# A nanobody against a DUF309 domain-containing protein from Bacillales

Target sequence: MQRKYPEEYYQFFKKFNEGEYYECHDLLEEIWMIDKQNKFLQGLLQVAVAIYHFQTGNISGSRLLFHSAYKYLQPYRPKYWDLDLEPVIAYIEKALTYLPEEKRITIEEVKKINFPIVKLHLDEGE

Starting nanobody, numbered sequentially along the chain: DVQLVESGGGLVQPGGSLRLSCAASESSISGYLMAWYRQGPGEQRELVAVINSAGSADYADSVKGRFTISRDNAKNMVYLLMSNLRPEDTAVYYCNRLEANPWGQGTQVTVSS

Structure prediction before any mutation:
């Protein structure tokens, strides 16, 4: 069955929505090996990796990657590759307000933070 | 998997400069987001710089304006140029594919007054 986008794009959303953020690393990189200027896919990956850094207690890394993702995704607003970016941007902004001031916290401290979760869905109503 | 070896660390006075190198082998880095992390004494690793496949970079606030990450895809190399070094920059520095590969030995940077 032929899809509109590379299979790795759909698998990214599957893994992302399952909370498997570490597993997202390779999925989008496979796609942009062909189009190395595609900052949209790089920004999306950075959202997943930013969440992963938070979950491992690396707050400064999480903050850096959320800011980088925010910057990378701006030119593609409001929608690109059937993804509505407004929920993504809103999520990044919200997530940044939940990051503590410490550069690093323990896993136990991470678990005490009710960090925001977002699910991302392609707008395939076309 | 890509194999990464860090080098270029050393002892430097405050205000000094160093250039760290990260030599990649076994696989090309040309399509990857690459990063430098550091781990200070008694601390855990922190992400300090990231560079995308096209050469655009972002930095932690603590190093912005002082550190420059760069890459040479033809040579399979990543660099970190550190200037105006401060004692708090003392750490073991590691390059990595955003935590997607095993950590190398790192390279020690010591900034001593």
């Amino acid at each position: 069955m032929q899809r509109k986008y590379p299979e790795e794009y759909y698998q990214f959303f599957k893994k992302f929505n399952e909370g498997e953020y570490y597993e997202c690393h390779d999925l989008l990189e496979e796609i942009w090996m062909i189009d190395k200027q595609n900052k949209f896919l790089q920004g999306l990956l950075q959202v997943a990796v930013a969440i992963y850094h938070f979950q491992t207690g690396n707050i400064s890394g999480s903050r850096l990657l959320f800011h980088s993702a925010y910057k990378y995704l701006q030119p593609y607003r409001p929608k690109y590759w059937d993804l509505d970016l407004e929920p993504v941007i809103a999520y990044i902004e919200k997530a940044l307000t939940y990051l503590p001031e410490e550069k690093r916290i323990t896993i136990e401290e991470v678990k005490k933070i009710n960090f925001p979760i977002v699910k991302l869905h392609l707008d395939e109503g076309e | 998997d890509v194999q990464l070896v860090e080098s270029g660390g050393g002892l430097v006075q405050p205000g000094g400069s160093l250039r760290l190198s990260c030599a990649a082998s076994e696989s090309s880095i040309s399509g990857y987001l690459m990063a430098w992390y550091r781990q200070g004494p008694g601390e855990q690793r922190e992400l300090v710089a990231v560079i995308n496949s096209a050469g655009s970079a972002d930095y932690a606030d603590s190093v912005k304006g002082r550190f420059t990450i760069s890459r040479d895809n033809a040579k399979n190399m990543v660099y970190l140029l550190m200037s105006n070094l401060r004692p708090e920059d003392t750490a073991v520095y590691y390059c990595n594919r955003l935590e997607a590969n095993p950590w190398g030995q790192g390279t020690q940077v010591t900034v001593s007054s």

All structures and binding outcomes here came from computer prediction, and none was measured in an experiment.

## CDR3 and the target's Asp26 and Glu29

The first design combined Val50Ile, Arg97His and Glu99His. In the starting nanobody, Val50 in CDR2 grazed the target's Leu64 and Leu65. In CDR3, Arg97 formed salt bridges with the target's Asp26 and Glu29, while Glu99 lay against its Tyr52 and His53 and hydrogen-bonded to the latter. The design was predicted to bind much more weakly than the start, with no reliable placement on the target. Histidine is short and mostly neutral, so lost salt bridges were a possible cause, though any of the changes could have contributed.

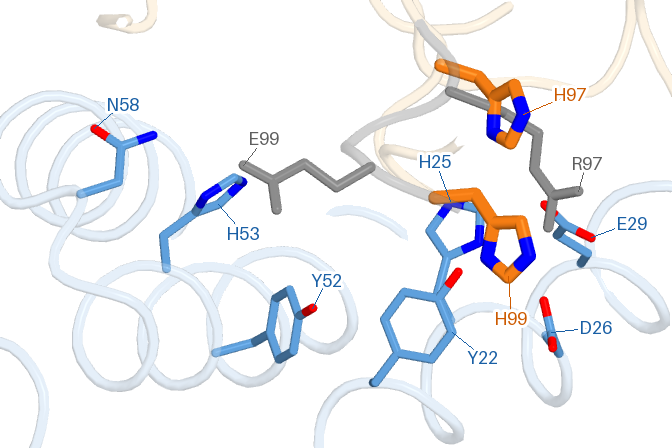
Glu99His and Arg97His near the target's Asp26, Glu29, Tyr52 and His53, with old side chains in gray, new ones in orange and target residues in blue. The close-ups each come from a single predicted structure, whose polar contacts are dashed; the text goes by what most predictions agree on, which may be fewer bonds.

Arg97Lys, made alone, put a different positive group opposite the same target acids. Predicted binding was far weaker, and the binding mode was uncertain. Charge alone apparently did not suffice: arginine's flat guanidinium group reaches farther than lysine's amine and can hydrogen-bond in more directions.

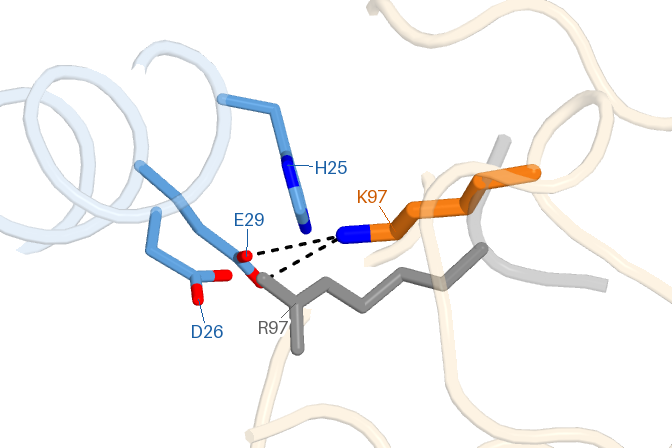
Arg97Lys beside the target's His25, Asp26 and Glu29.

Arg97Asn replaced the salt-bridging residue with a small, neutral amide. This design was also expected to bind much more weakly and could not be placed with confidence. Asparagine probably lacked both the reach and the charge that the acidic patch called for.

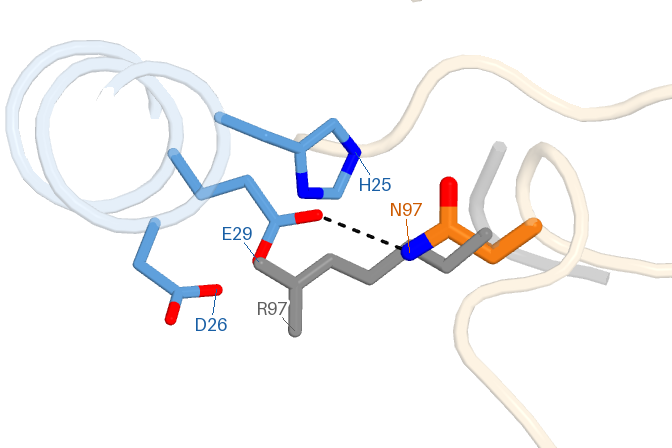
Arg97Asn beside the target's His25, Asp26 and Glu29.

## CDR1, CDR3 and the helical face around Trp32

The next design paired Leu33Asp with Ala100Ile. Leu33 in CDR1 rested on the target's Trp32 and Leu45, and Ala100 in CDR3 on its His25. The pair was predicted to bind far more weakly, without a dependable model of the complex. Burying a carboxylate among nonpolar side chains is costly, which made Asp33 a suspect, but its effect was not separated from that of Ile100.

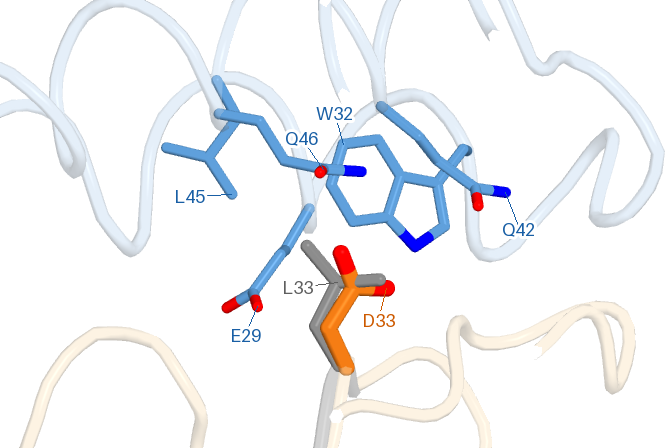
Leu33Asp, overlaid on the earlier pose, near the target's Trp32, Gln42, Leu45 and Gln46.

Val50Ile was then combined with Leu98Asn. Val50 lay at the edge of the target's Leu64 and Leu65, and the backbone of Leu98 hydrogen-bonded to the target's His25. Much weaker binding was predicted, with no clear pose. Asparagine could in principle keep a backbone bond, so the cause may have been the loss of leucine's nonpolar surface, the extra bulk at position 50, or both.

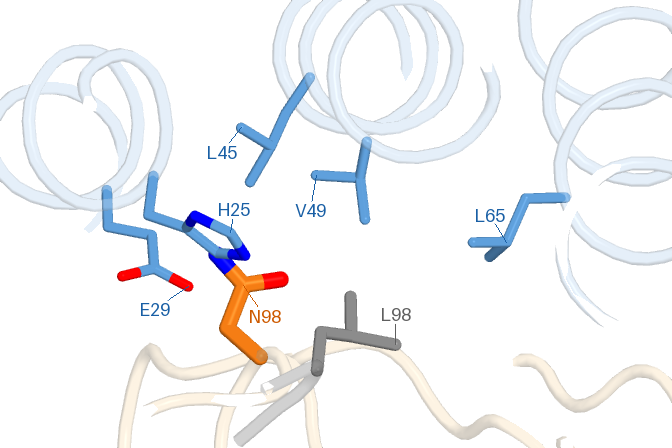
Leu98Asn, overlaid on the earlier pose, near the target's His25, Val49 and Leu65.

Gly31Asn added a side chain to a CDR1 residue whose backbone hydrogen-bonded to the target's Trp32. This design was predicted to bind more tightly and became the best design so far. Asn31 kept the backbone bond and settled against the target's Met33, while the neighboring Ser30 gained a hydrogen bond to the target's Lys36. The side chain probably extended the interface without disturbing the existing contact.

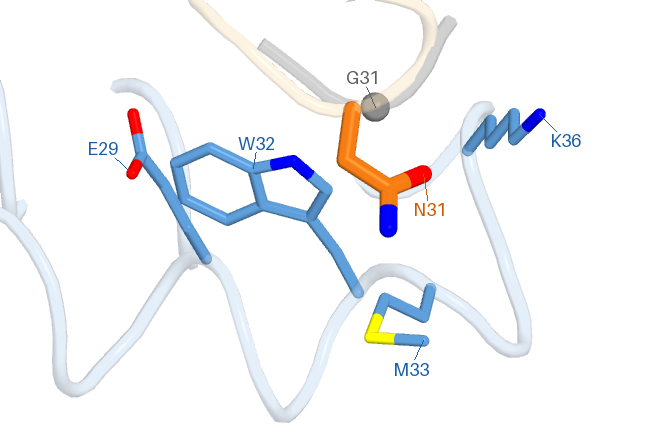
Gly31Asn beside the target's Trp32, Met33 and Lys36.

Asn31Asp, Leu33Asp and Ser53Val were made together on this new background. Asn31 contacted the target's Trp32 and Met33, and Leu33 its Trp32, Leu45 and Gln46. Ser53 in CDR2 hydrogen-bonded to the target's Gln42 and Lys36 backbone. The design was expected to bind far more weakly, and its placement was unreliable. Added charges beside nonpolar residues and the loss of the serine hydroxyl were both plausible reasons.

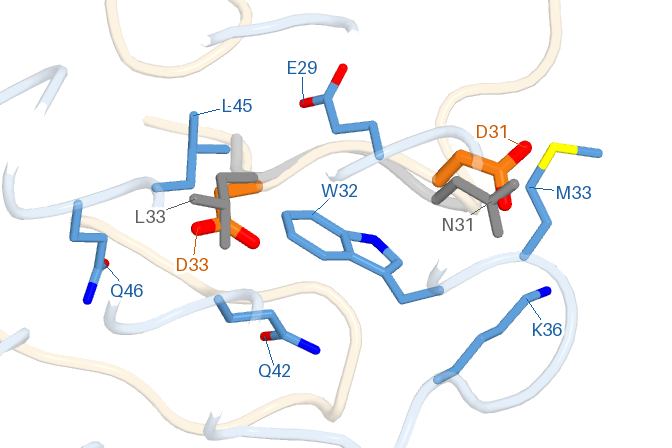
Leu33Asp and Asn31Asp, overlaid on the earlier pose, near the target's Trp32, Met33, Lys36 and Leu45.

Another design joined Ser56Glu to Arg97Asn. Ser56 in CDR2 hydrogen-bonded to the target's Lys39 and, through its backbone, to Tyr72, which it also lay against. Arg97 still paired with the target's Asp26 and Glu29. Binding was predicted to be much weaker, with no settled pose. Arg97Asn had done the same by itself in the starting nanobody, so little could be learned about Glu56.

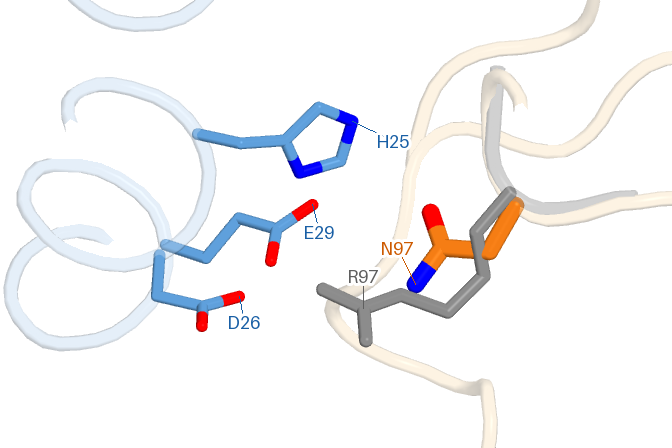
Arg97Asn, overlaid on the earlier pose, near the target's His25, Asp26 and Glu29.

Leu98Val shortened a side chain that, in the best design so far, nestled against the target's Val49 and Leu65. This single change was predicted to make binding far weaker and left the pose in doubt. Valine is also hydrophobic, but it branches next to the backbone and may not have reached that nonpolar patch.

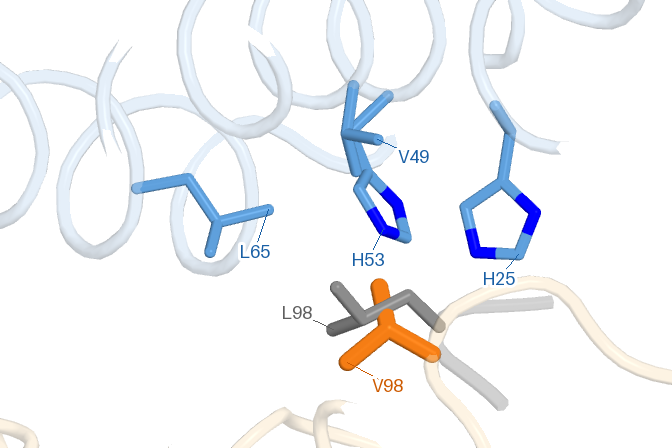
Leu98Val near the target's His25, Val49, His53 and Leu65.

## CDR2, its neighboring loops and the surface from Gln42 to Tyr72

Val50Ala and Asn52Lys were next tried with Leu98Val. Val50 leaned on the target's Leu64, and Leu98 on its Val49 and Leu65. Asn52 both touched and hydrogen-bonded to the target's Gln42 and Tyr72. The combination was predicted to bind much more weakly, and no trustworthy complex emerged. Leu98Val alone could account for that, leaving the effects of the CDR2 changes unknown.

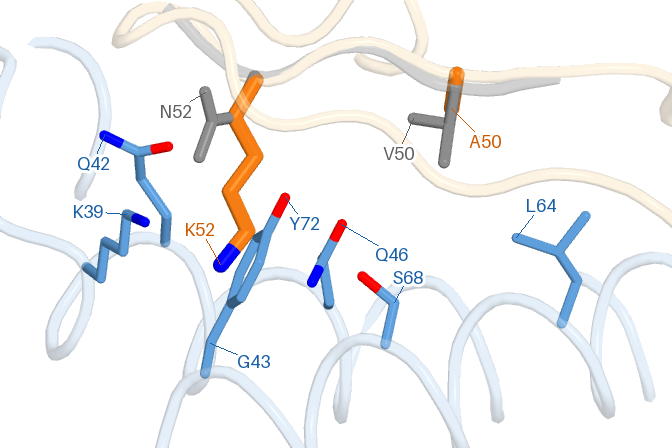
Asn52Lys and Val50Ala, overlaid on the earlier pose, near the target's Gln42, Leu64 and Tyr72.

The following design carried Tyr32Lys, Ala54Ser and Asp58Gly. Tyr32 lay against the target's Glu29, and Ala54 brushed its Lys36 and Gln37. Asp58 touched and hydrogen-bonded to the target's Ser68 and formed a salt bridge with its Lys71. The prediction was for far weaker binding, with an uncertain orientation. Losing the aromatic ring or the bond to Ser68 may have mattered, and glycine could also have loosened the backbone.

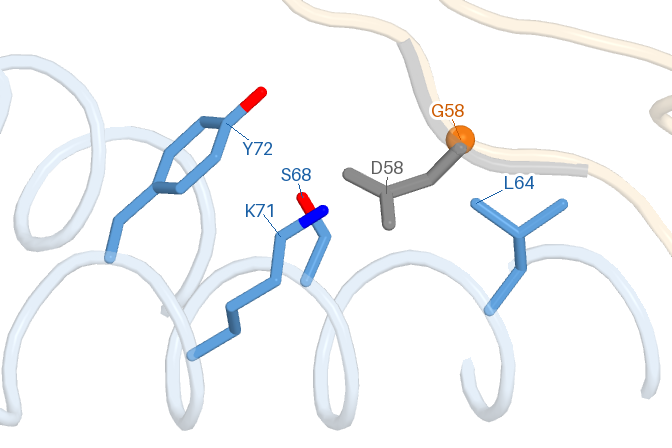
Asp58Gly, overlaid on the earlier pose, near the target's Leu64, Ser68, Lys71 and Tyr72.

Ser53Thr, Asp58Ser and Ala100Arg came next. Ser53 bonded to the target's Gln42 and Lys36 backbone, Asp58 to its Ser68 and Lys71, and Ala100 touched only its His25. Together the changes were predicted to give tighter binding, and all were carried forward in the new best design so far.

Thr53 kept the bond to the target's Gln42 but not that to Lys36. Ser58 gave up the salt bridge, yet still hydrogen-bonded to the target's Ser68 and now touched its Leu64. Arg100 stretched along the target's Tyr22 and His25, hydrogen-bonded to His25 and the Tyr22 backbone, and formed a salt bridge with Asp26. Elsewhere, Leu33 gained contact with the target's Gln42 and Leu98 with its His25, while Ser56 drew away from its Tyr72. Another arginine at the acidic patch was an appealing explanation, but no change was tested alone.

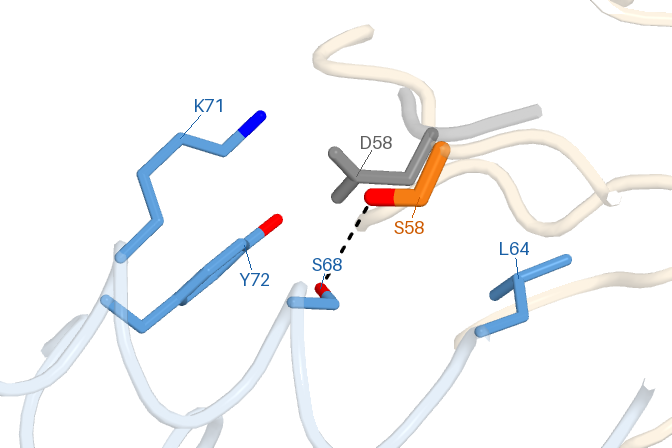
Asp58Ser beside the target's Leu64, Ser68, Lys71 and Tyr72.

Val50Ile, Ser56Val and Ser58Phe then made CDR2 more hydrophobic. Val50 and Ser58 both touched the target's Leu64, Ser58 hydrogen-bonded to its Ser68, and Ser56 only skimmed its Tyr72. The design was expected to bind much more weakly. Ile50 and Val56 made much the same contacts as their predecessors, while Phe58 spread over the target's Ser68, Lys71 and Tyr72 without the hydrogen bond. A bulky ring may have suited this partly polar site poorly, although Ile50 or Val56 could have shared the blame.

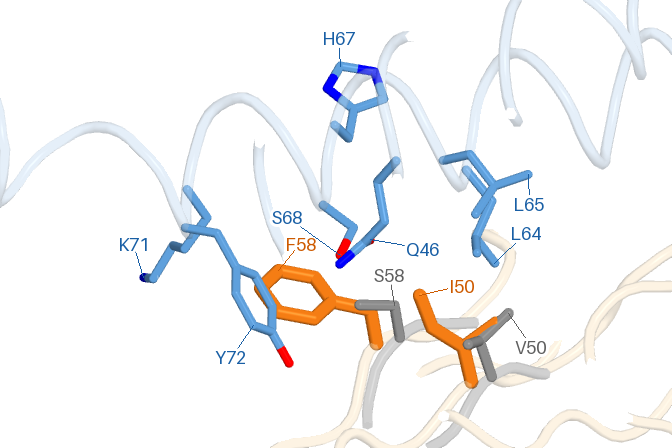
Ser58Phe and Val50Ile near the target's Leu64, Leu65, Ser68, Lys71 and Tyr72.

Leu33Asp, Val50Arg and Arg97Trp altered all three loops at once. Leu33 sat against the target's Trp32, Gln42 and Gln46, Val50 against its Leu64, and Arg97 paired with its Glu29. Far weaker binding was predicted, with no credible placement. Each change was a plausible cause, since the design put charges into nonpolar contacts and removed the salt-bridging arginine.

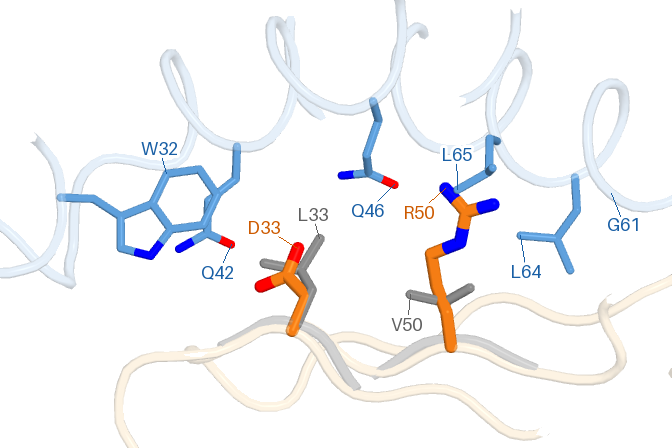
Leu33Asp and Val50Arg, overlaid on the earlier pose, near the target's Trp32, Gln42, Gln46 and Leu64.

Thr53Met exchanged the residue that hydrogen-bonded to the target's Gln42 for a longer, nonpolar one. It was predicted to bind more weakly. Met53 reached the target's Trp32, but the hydrogen bond disappeared, as did the packing of Leu33 against the target's Gln42 and Gln46 and of Asn52 against its Tyr72. The larger side chain probably unsettled its neighbors, and the new contact did not make up for the losses.

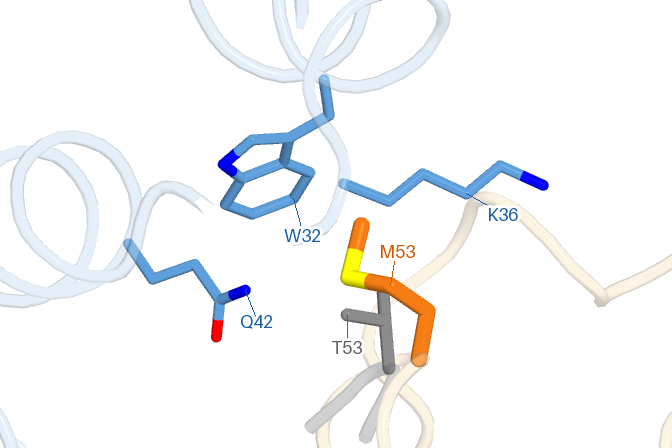
Thr53Met beside the target's Trp32, Lys36 and Gln42.

Leu98Arg introduced a charge where the leucine lay against the target's His25 and Val49. The design was predicted to bind far more weakly and had no well-defined pose. Taken with the valine result, this suggested that the site needed both leucine's shape and its nonpolar character.

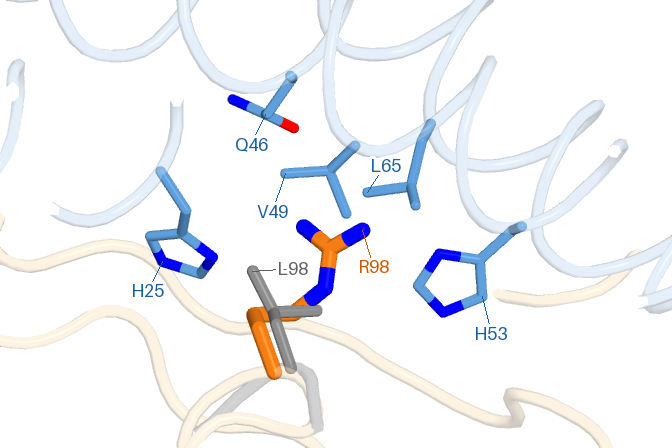
Leu98Arg, overlaid on the earlier pose, near the target's His25, Val49, His53 and Leu65.

Asn52Asp and Ser56Arg changed the residues around the target's Tyr72, which Asn52 touched and hydrogen-bonded to and Ser56 only grazed. Tighter binding was predicted, and this became the best design so far. Asp52 kept both interactions with Tyr72 and also touched the target's Gln42, while Arg56 lay along its Lys39 and Tyr72. Arginine's long side chain may have supplied packing that serine could not, but the two changes were not separated. The gain came even though the nanobody's framework Lys64 moved near the like-charged Lys71 of the target.

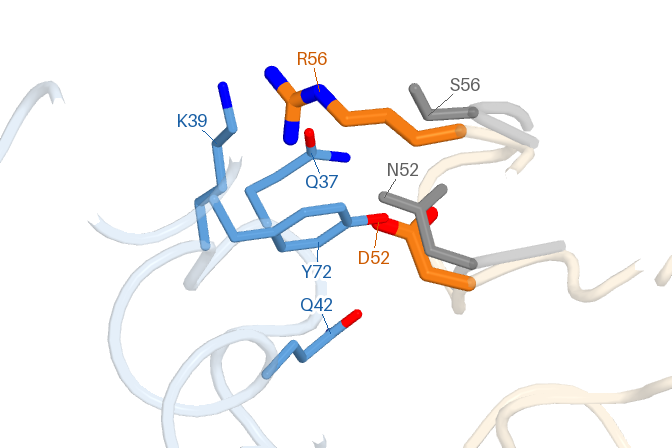
Asn52Asp and Ser56Arg near the target's Lys39, Gln42 and Tyr72.

Val50Lys replaced a residue that only lightly touched the target's Leu64 and Leu65. The design was expected to bind much more weakly, and its position on the target was unresolved. The slight original contact did not explain so large an effect, though a long, charged side chain may have had no suitable room beside those leucines.

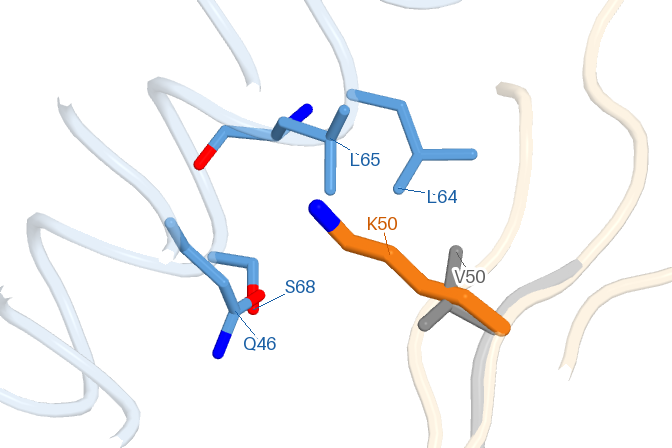
Val50Lys, overlaid on the earlier pose, near the target's Gln46, Leu64, Leu65 and Ser68.

## The whole interface

The best design overall carried Gly31Asn, Asn52Asp, Ser53Thr, Ser56Arg, Asp58Ser and Ala100Arg. It was predicted to bind much more tightly than the starting nanobody, with a confidently modelled interface.

Its sequence: DVQLVESGGGLVQPGGSLRLSCAASESSISNYLMAWYRQGPGEQRELVAVIDTAGRASYADSVKGRFTISRDNAKNMVYLLMSNLRPEDTAVYYCNRLERNPWGQGTQVTVSS

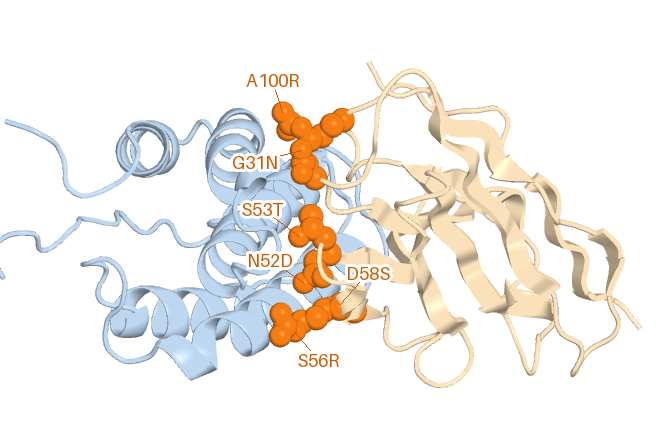
The whole complex, with the target in pale blue, the nanobody in pale orange and side chains that differ from the start as orange spheres.

At the target's acidic Asp26 and Glu29, the predictions favored arginine. Every replacement of the nanobody's Arg97 fared poorly, even lysine, and Arg100 added a salt bridge and hydrogen bonds alongside it.

At the nonpolar contacts, the predictions favored the original side chains: Leu98 against the target's Val49, Leu33 against its Trp32 and Leu45, and Val50 beside its Leu64 and Leu65. The unchanged framework added Leu47 on those same leucines, Tyr37 bonded to the target's His53, and Glu43 and Glu46 paired with its Lys103.

Around these contacts, the preferred designs had compact polar residues: Asn31 by the target's Met33 and Lys36, Asp52 at its Tyr72, Thr53 at its Gln42 and Ser58 at its Ser68. The longer Arg56 covered the target's Lys39 and Tyr72. Of the retained changes, only Asn31 was shown to help by itself.

The predictions argued against replacing Arg97, shortening Leu98, putting a positive charge at position 50 or 98, and placing methionine at 53. Aspartate at 33, isoleucine at 50 and phenylalanine at 58 were also disfavored, though only ever in combination with other changes.